Researcher: The target is an AAA+ ATPase domain-containing protein from a Nitrososphaerales archaeon.

Target sequence: MPRLQIKDLFGKRVVITGEVGTGKTRLLSKLIDEAALAYDSKVAVLDLAPEVQINPNTTVGASVKTYCKHLNQVNYLRPKVIYAPRVQGRNKEEVLNLASKNASTIEPLLVSLTSTPPDILFIDDLTIYLQAGKIDLLTTLISKVRTFIATAYKGKVLLDDKGSGLSELEDNMLKYLLNDSKLNILEVPL

Starting minibinder: QSAEELLEQFYYKMYEAAQSGDPEKMEELFDKYQEKMKKKGDPEMLEKLKEIYEDFLEKVESQ

Predicted starting complex, target first:
């Protein structure tokens, strides 16, 4: 795992990329806890990581709640429901519909954050919004935040989108975001 | 790698293997991840990993 520390990331914009289970959320959580202990910084965390309940006793997918010790000291935001469209959608139409539902529930939180920007914004799993979200809304928010740190999926295990095209769209939107010359986002691959 | 990360990685790789109808790959993944999870010393997570494997086997064989 890369040795990133929050003190080296102030004033920067970072997206941590990688495959499922490579430690993206765990690394983000370490940085969140470090930021929460920093004086005089307004910290917001937008938690978009899907949690998939596969039976009554088992949920897969980690959120920052799994690892963070100081979330009670930050502005923590999470929609009530986040779908994993490629696994929960039974066909291409349902995959696209679930991605659109995610975008719709996330959008008000992005608007709220844009109206009252934090000093440091963390987003766990940008990819969930990139699937069907409004890229201009996201780039506007990022532009108003001095320090931005997020995770995004970049891998091969979740490529099967049941013919929906979601995986290619998601990848293209991530590339578009990472190549935005005004935002100067640094990619940290895991 | 945390036990939670291992379980998530196993689930999605197993999902892909099951979608492809590849029982040899499913067994290979189970053996590999069972050994990794045993090293974590977390019996509850090991049981969850076994349940995931059995659930996918049942789904594939019912097709």

Modeller: All the structures and binding effects we discuss are computed, not measured.

Researcher: The first variant is Y11K+K48L. The binder's Y11 rests against the target's I54 and V60, and its K48 against the target's T58. True or false: this variant is predicted to bind less well than the starting design.

Modeller: True, far less well, and it has no reliable modelled position on the target. Burying a charged lysine against those hydrophobic residues would be costly, but K48L could share the blame.

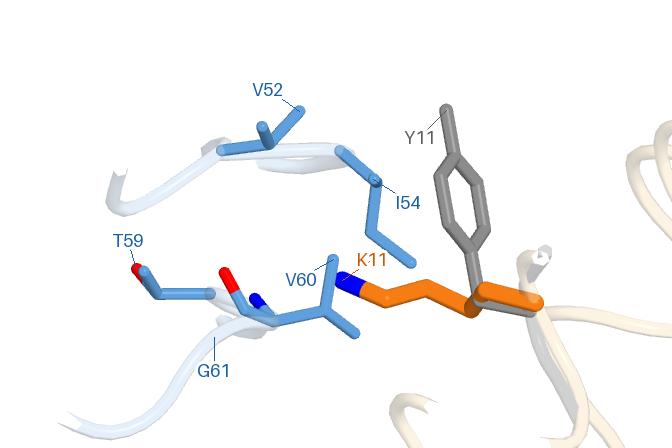
Y11K laid onto the earlier design's pose near target I54 and V60, with the old side chain gray, the new one orange and target residues blue. The close-ups each come from a single predicted structure, whose polar contacts are dashed; the discussion ignores those that don't recur across predictions.

Researcher: The binder's D55, on helix 3, only grazes the target's N55. True or false: D55E weakens predicted binding.

Modeller: False, it hardly shifts. The longer glutamate brushes the target's I54 as well, but keeping the charge and adding a faint contact apparently changes little. The starting design stays.

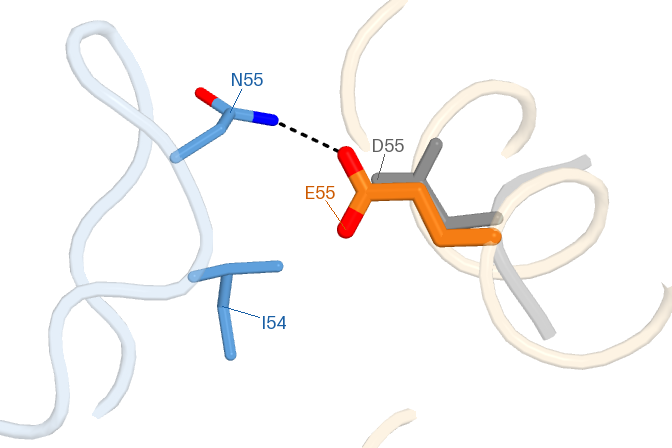
D55E beside target I54 and N55.

Researcher: The binder's K13 lies against the target's V157. Claim: K13A is predicted to bind better than the best design so far. Agree or disagree?

Modeller: Disagree, it's about equal, so it isn't kept. Alanine loses that contact, while the binder's Y12 picks up V157, its Y11 reaches the target's V87, and its Q9 hydrogen-bonds to the backbone of target G21. These gains may offset the loss.

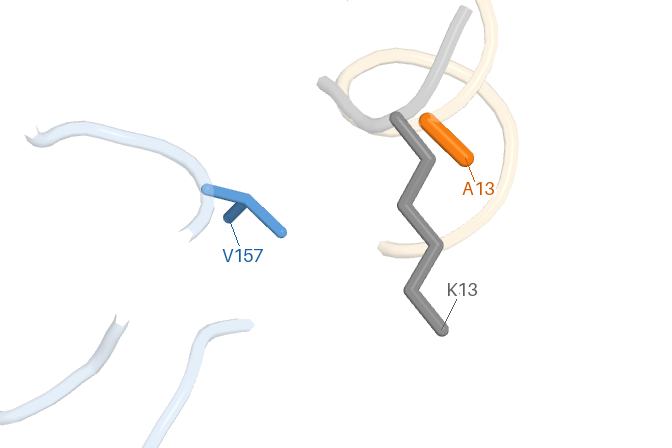
K13A beside target V157.

Researcher: Take S2Q+E5Q+Q9K+Y12L. The binder's S2 hydrogen-bonds to target Y67, and its E5 touches target G21 and forms a salt bridge with R26. Its Q9 hydrogen-bonds to the backbone of target V20, and its Y12 nestles against target V20, V87 and L158. Is this a poorer binder in the predictions?

Modeller: Yes, much poorer, with no dependable bound arrangement. Removing an acid and shrinking an aromatic side chain while altering the hydrogen-bonding residues probably disturbs too much at once. No single substitution can be blamed.

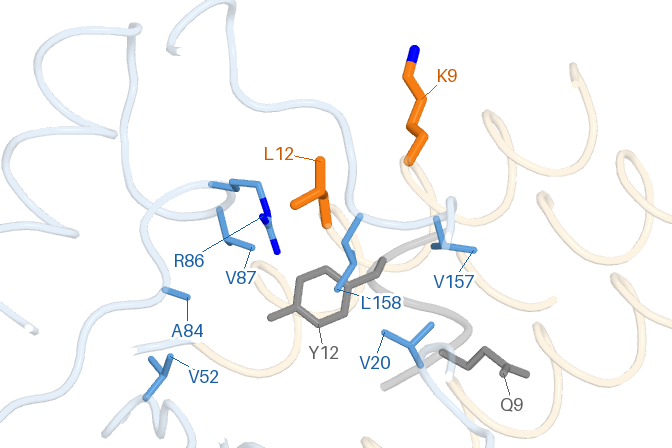
Y12L and Q9K near target V20, V87 and L158.

Researcher: Y11I alone replaces the binder tyrosine that sits against target I54 and V60. True or false: predicted binding falls short of the best design so far.

Modeller: True, by a wide margin, and its placement becomes uncertain. Isoleucine is hydrophobic, so that property alone seems insufficient. It branches right next to the backbone, which may fit this spot or the helix poorly.

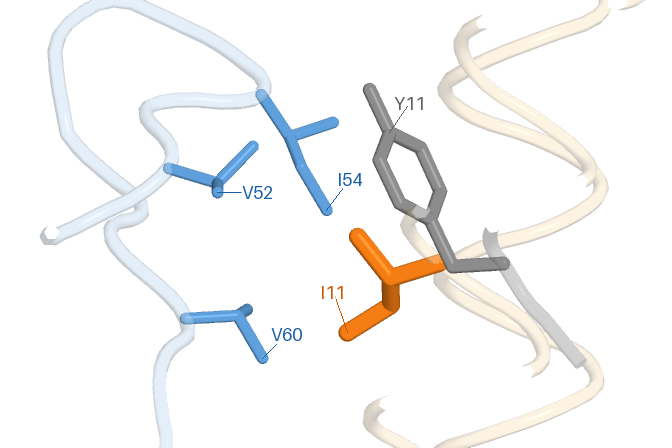
Y11I near target V52, I54 and V60.

Researcher: The binder's E47, on helix 3, has no lasting contact with the target. True or false: E47Q makes for a weaker predicted binder.

Modeller: False, it's essentially unchanged. Glutamine stays clear of the target too, so the charge here probably matters little. We still have the starting design.

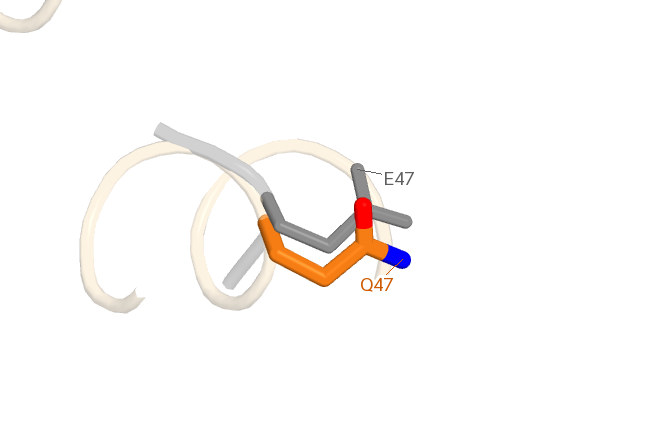
E47Q, with no target residue close enough to be drawn.

Researcher: The binder's E8 sits against target G61. Claim: E8I improves predicted binding. Agree or disagree?

Modeller: Disagree, it binds worse in the model and is dropped. Isoleucine touches target V60, G61 and A62. The binder's E5 also gains contact with target G23, its D55 with I54, and its E51 a hydrogen bond to T58. The contacts don't explain the decline, and show that touching more need not mean a better prediction.

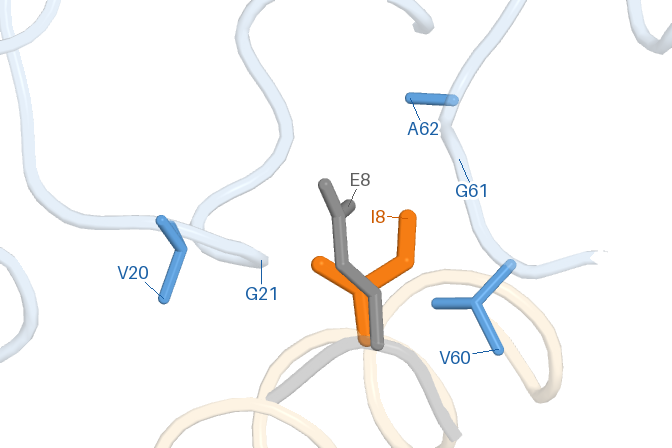
E8I near target V60, G61 and A62.

Researcher: E8Q+K48R changes the binder residues lying against target G61 and T58, respectively. Is it predicted to be poorer than the best design so far?

Modeller: Yes, far poorer, and it finds no convincing place on the target. Both substitutions look conservative, yet one removes a negative charge and the other enlarges a positive side chain. Either or both could be responsible.

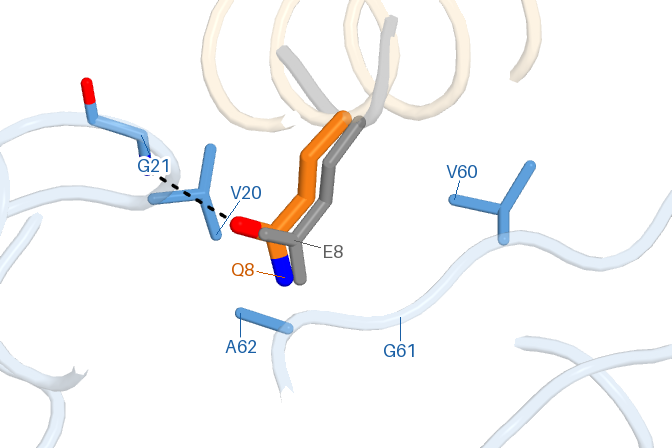
E8Q near target V20, V60 and G61.

Researcher: The binder's E16 just brushes target V157. True or false: with E16A, predicted binding no longer matches the best design so far.

Modeller: False, it is predicted to bind better, and E16A is carried forward. Alanine makes no lasting contact, and the binder's I52 even loses touch with target I54, so contacts don't account for the gain. Alanine may stabilize helix 1, or it may help to remove a charge beside a hydrophobic residue.

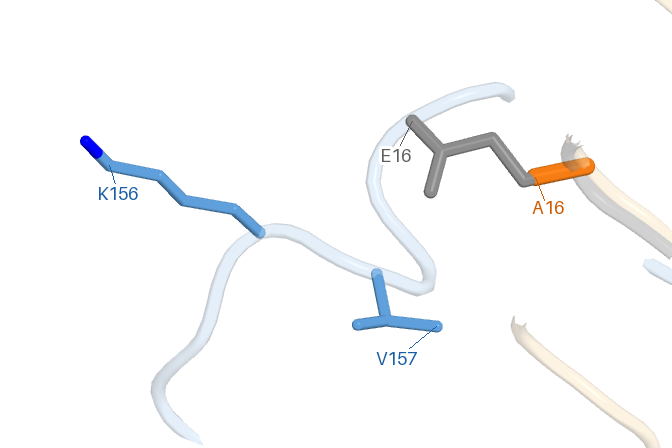
E16A near target K156 and V157.

Researcher: On that design, consider S2T+E51D+D55T+E61R. The binder's S2 hydrogen-bonds to target Y67, its E51 grazes target N55 and T58, its D55 grazes target I54 and N55, and its E61 makes no regular contact. True or false: the set weakens predicted binding.

Modeller: False, it strengthens it, and all four are kept. The binder's T2 retains the hydrogen bond and also leans on target R26, while its T55 settles against target I54. Its D51 still only grazes the target, and R61 stays clear. The binder's L7 gains contact with target V60, and its I52 with T58. The threonines' methyl groups may improve the fit, but the credit belongs to the set.

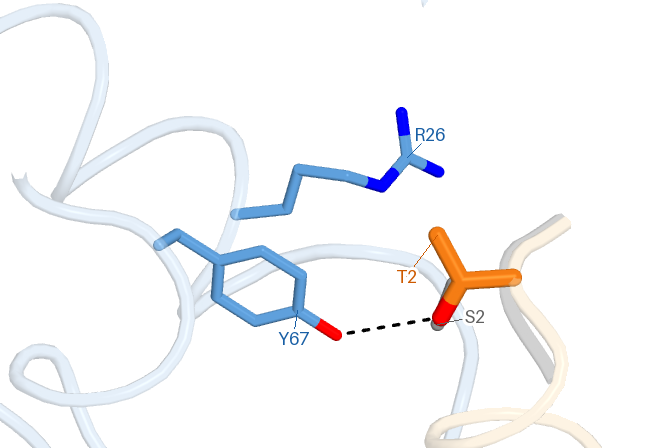
S2T beside target R26 and Y67.

Researcher: Now E5Y+L7F+K13D+Q19N. The binder's E5 meets target G21 and pairs with R26, its L7 contacts V60, its K13 contacts V157, and its Q19 lightly touches D160 and K162. Claim: this is predicted to beat the best design so far. Agree or disagree?

Modeller: Disagree, it's far worse, with no trustworthy docking. Losing the salt bridge, crowding in aromatic rings and reversing a charge are all plausible causes, and this variant can't separate them.

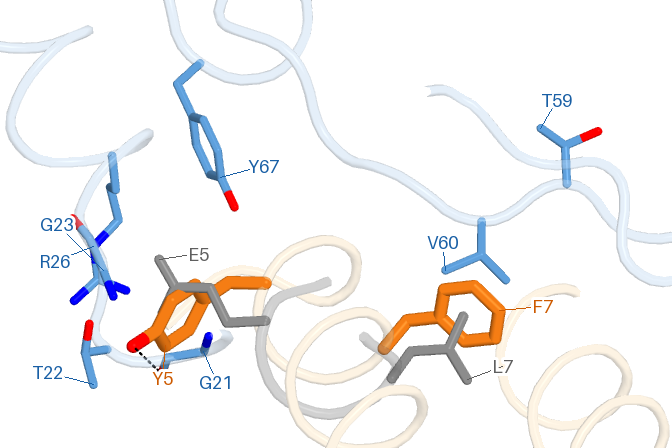
E5Y and L7F near target G21, R26 and V60.

Researcher: In the best design so far, the binder's Y11 covers target V52, I54 and V60. Is Y11L a poorer predicted binder?

Modeller: No, an equivalent one, and it isn't adopted. Leucine covers the same residues. The binder's Y15 moves its backbone-directed hydrogen bond from target V87 to R86, while its E8 loses contact with target V60 and its I52 with T58. An aromatic ring seems unnecessary at position 11. Leucine branches farther out than isoleucine, which may explain the difference, though they sit in different designs.

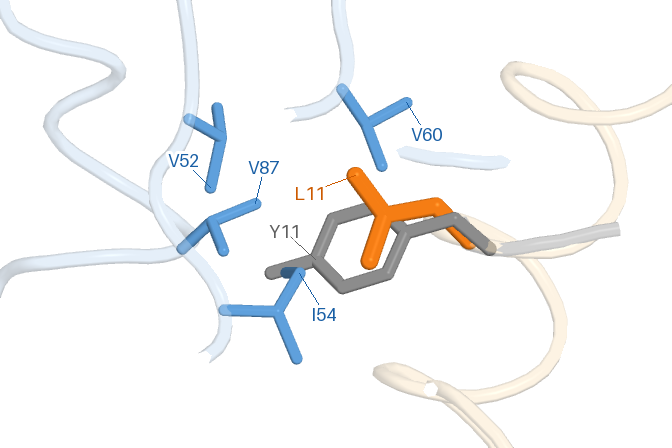
Y11L against target V52, I54 and V60.

Researcher: Consider T2I+Q9E+Y15V+Q19M. The binder's T2 touches target R26 and hydrogen-bonds to Y67. Its Q9 lies on target V20 and G21, bonding to the V20 backbone. Its Y15 rests on target V87 and hydrogen-bonds to that backbone and to K162, and its Q19 skims target D160 and K162. True or false: predicted binding drops below the best design so far.

Modeller: True, far below. The binder's I2 still touches R26 and Y67, and its V15 still touches V87, but neither side chain can hydrogen-bond. Its E9 loses the backbone bond and most of its contact, and its L7 leaves target V60. Its M19 lies against D160 and K162, and a little contact is gained elsewhere. The lost hydrogen bonds probably outweigh that, though none is isolated.

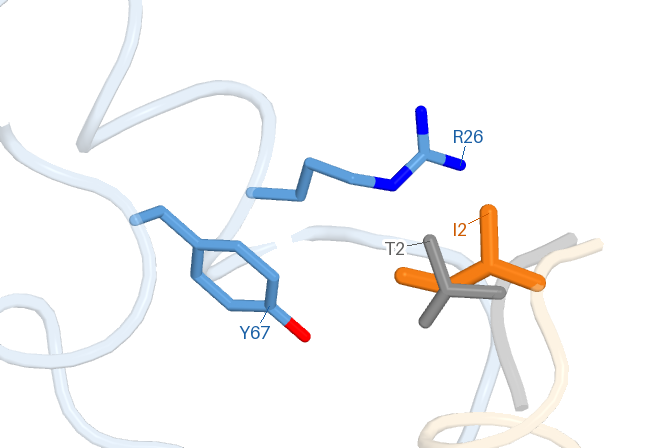
T2I beside target R26 and Y67.

Researcher: Y11M+Q19D changes the binder tyrosine on target V52, I54 and V60, and the glutamine skimming target D160 and K162. True or false: it becomes a weaker predicted binder.

Modeller: False, a stronger one, and both substitutions are kept. The binder's M11 covers the same patch, and its D19 forms a salt bridge with K162, despite sitting near the like-charged D160. Its Y15 gives up the hydrogen bonds to V87 and K162 but gains contact with V52 and I54. Its D51 bonds to target N55, and its E8 leaves V60. Flexible methionine may make room for Y15, and the salt bridge may help, but their shares are unknown.

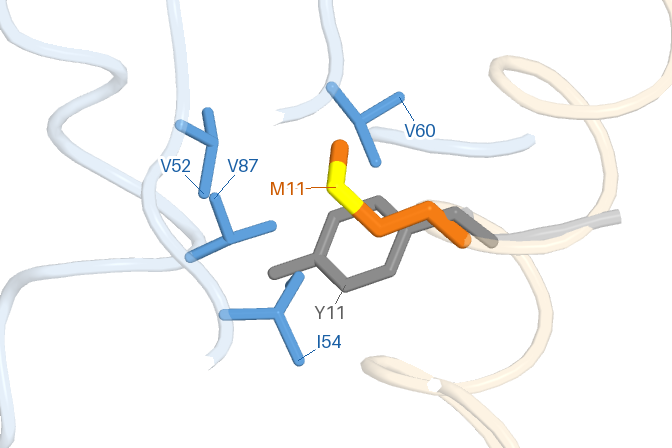
Y11M near target V52, I54, V60 and V87.

Researcher: Take E5Q+E8Y. The binder's E5 touches target G21 and pairs with R26, and its E8 now lies on target V20. Claim: this improves on the best design so far in the predictions. Agree or disagree?

Modeller: Disagree, it's much worse, and the binder shifts. Its Y8 reaches target V20, V60, V87 and L158, and its Q5 bonds to the V20 backbone. But the salt bridge goes, along with the binder's Q1 hydrogen bond to target G21 and its T2 contacts with R26 and Y67. The lost charge or the bulky ring may dislodge the N-terminus.

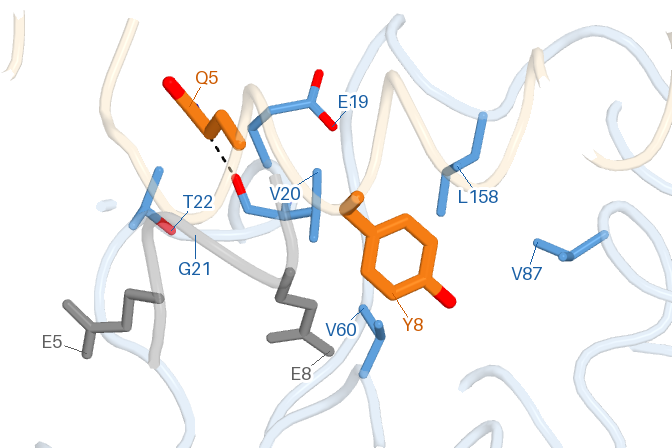
E8Y and E5Q near target V20, G21, V60 and V87.

Researcher: E5P alone replaces that same binder glutamate, next to target G21 and R26. Is it a poorer predicted binder?

Modeller: Yes, far poorer. Proline still touches G21, and the binder's E4 gains a hydrogen bond to the backbone of target G61, but the salt bridge and the same Q1 and T2 contacts vanish. This suggests that E5 anchors the N-terminus, although proline may also distort the helix.

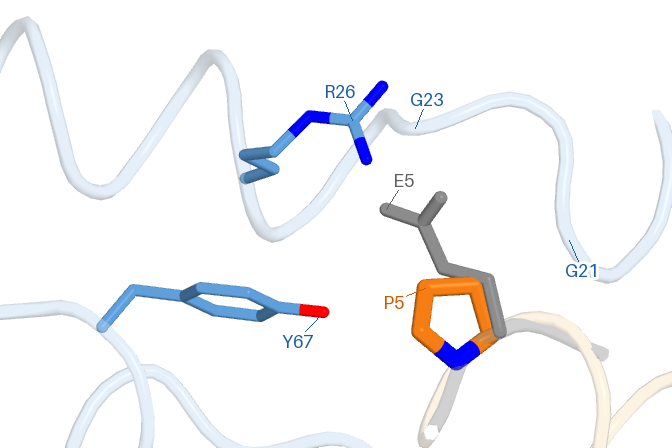
E5P near target G21, R26 and Y67.

Researcher: Which design comes out best overall?

Modeller: The one carrying S2T+Y11M+E16A+Q19D+E51D+D55T+E61R. It is predicted to bind far better than the start, with a confidently modelled interface.

Final sequence: QTAEELLEQFMYKMYAAADSGDPEKMEELFDKYQEKMKKKGDPEMLEKLKDIYETFLEKVRSQ

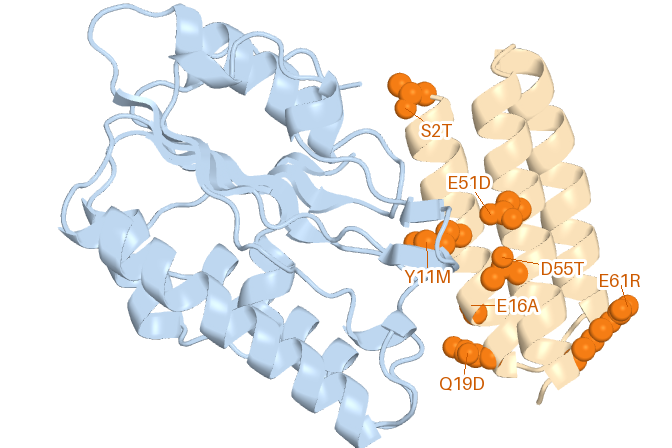
The whole final complex, with the target pale blue, the binder pale orange and side chains that differ from the start as orange spheres.

Researcher: What does this target want from a binder?

Modeller: The predictions favor a hydrophobic face on helix 1 with polar anchors at both ends. Binder position 11 meets target V52, I54 and V60, and suits methionine, leucine or tyrosine. The binder's L7, Y12 and Y15 extend that face across target V60, V20, V87 and L158. From helix 3, its I52, T55 and F56 close around target I54, and its D51 hydrogen-bonds to target N55 and T58.

At one end, the predictions favor a small hydroxyl side chain at binder position 2 for target Y67, glutamate at 5 for R26, and glutamine at 9 for the V20 backbone. At the other, they favor alanine at 16 and, at least alongside M11, aspartate at 19 for target K162. Binder positions 13 and 47 appear more forgiving.

They argue against isoleucine at 11, and possibly lysine, and against trading away the binder's hydrogen bonds for hydrophobic contact alone. Every variant replacing the binder's E5 or E8 is predicted to bind worse, so both are best kept, though most of that evidence comes from combined substitutions.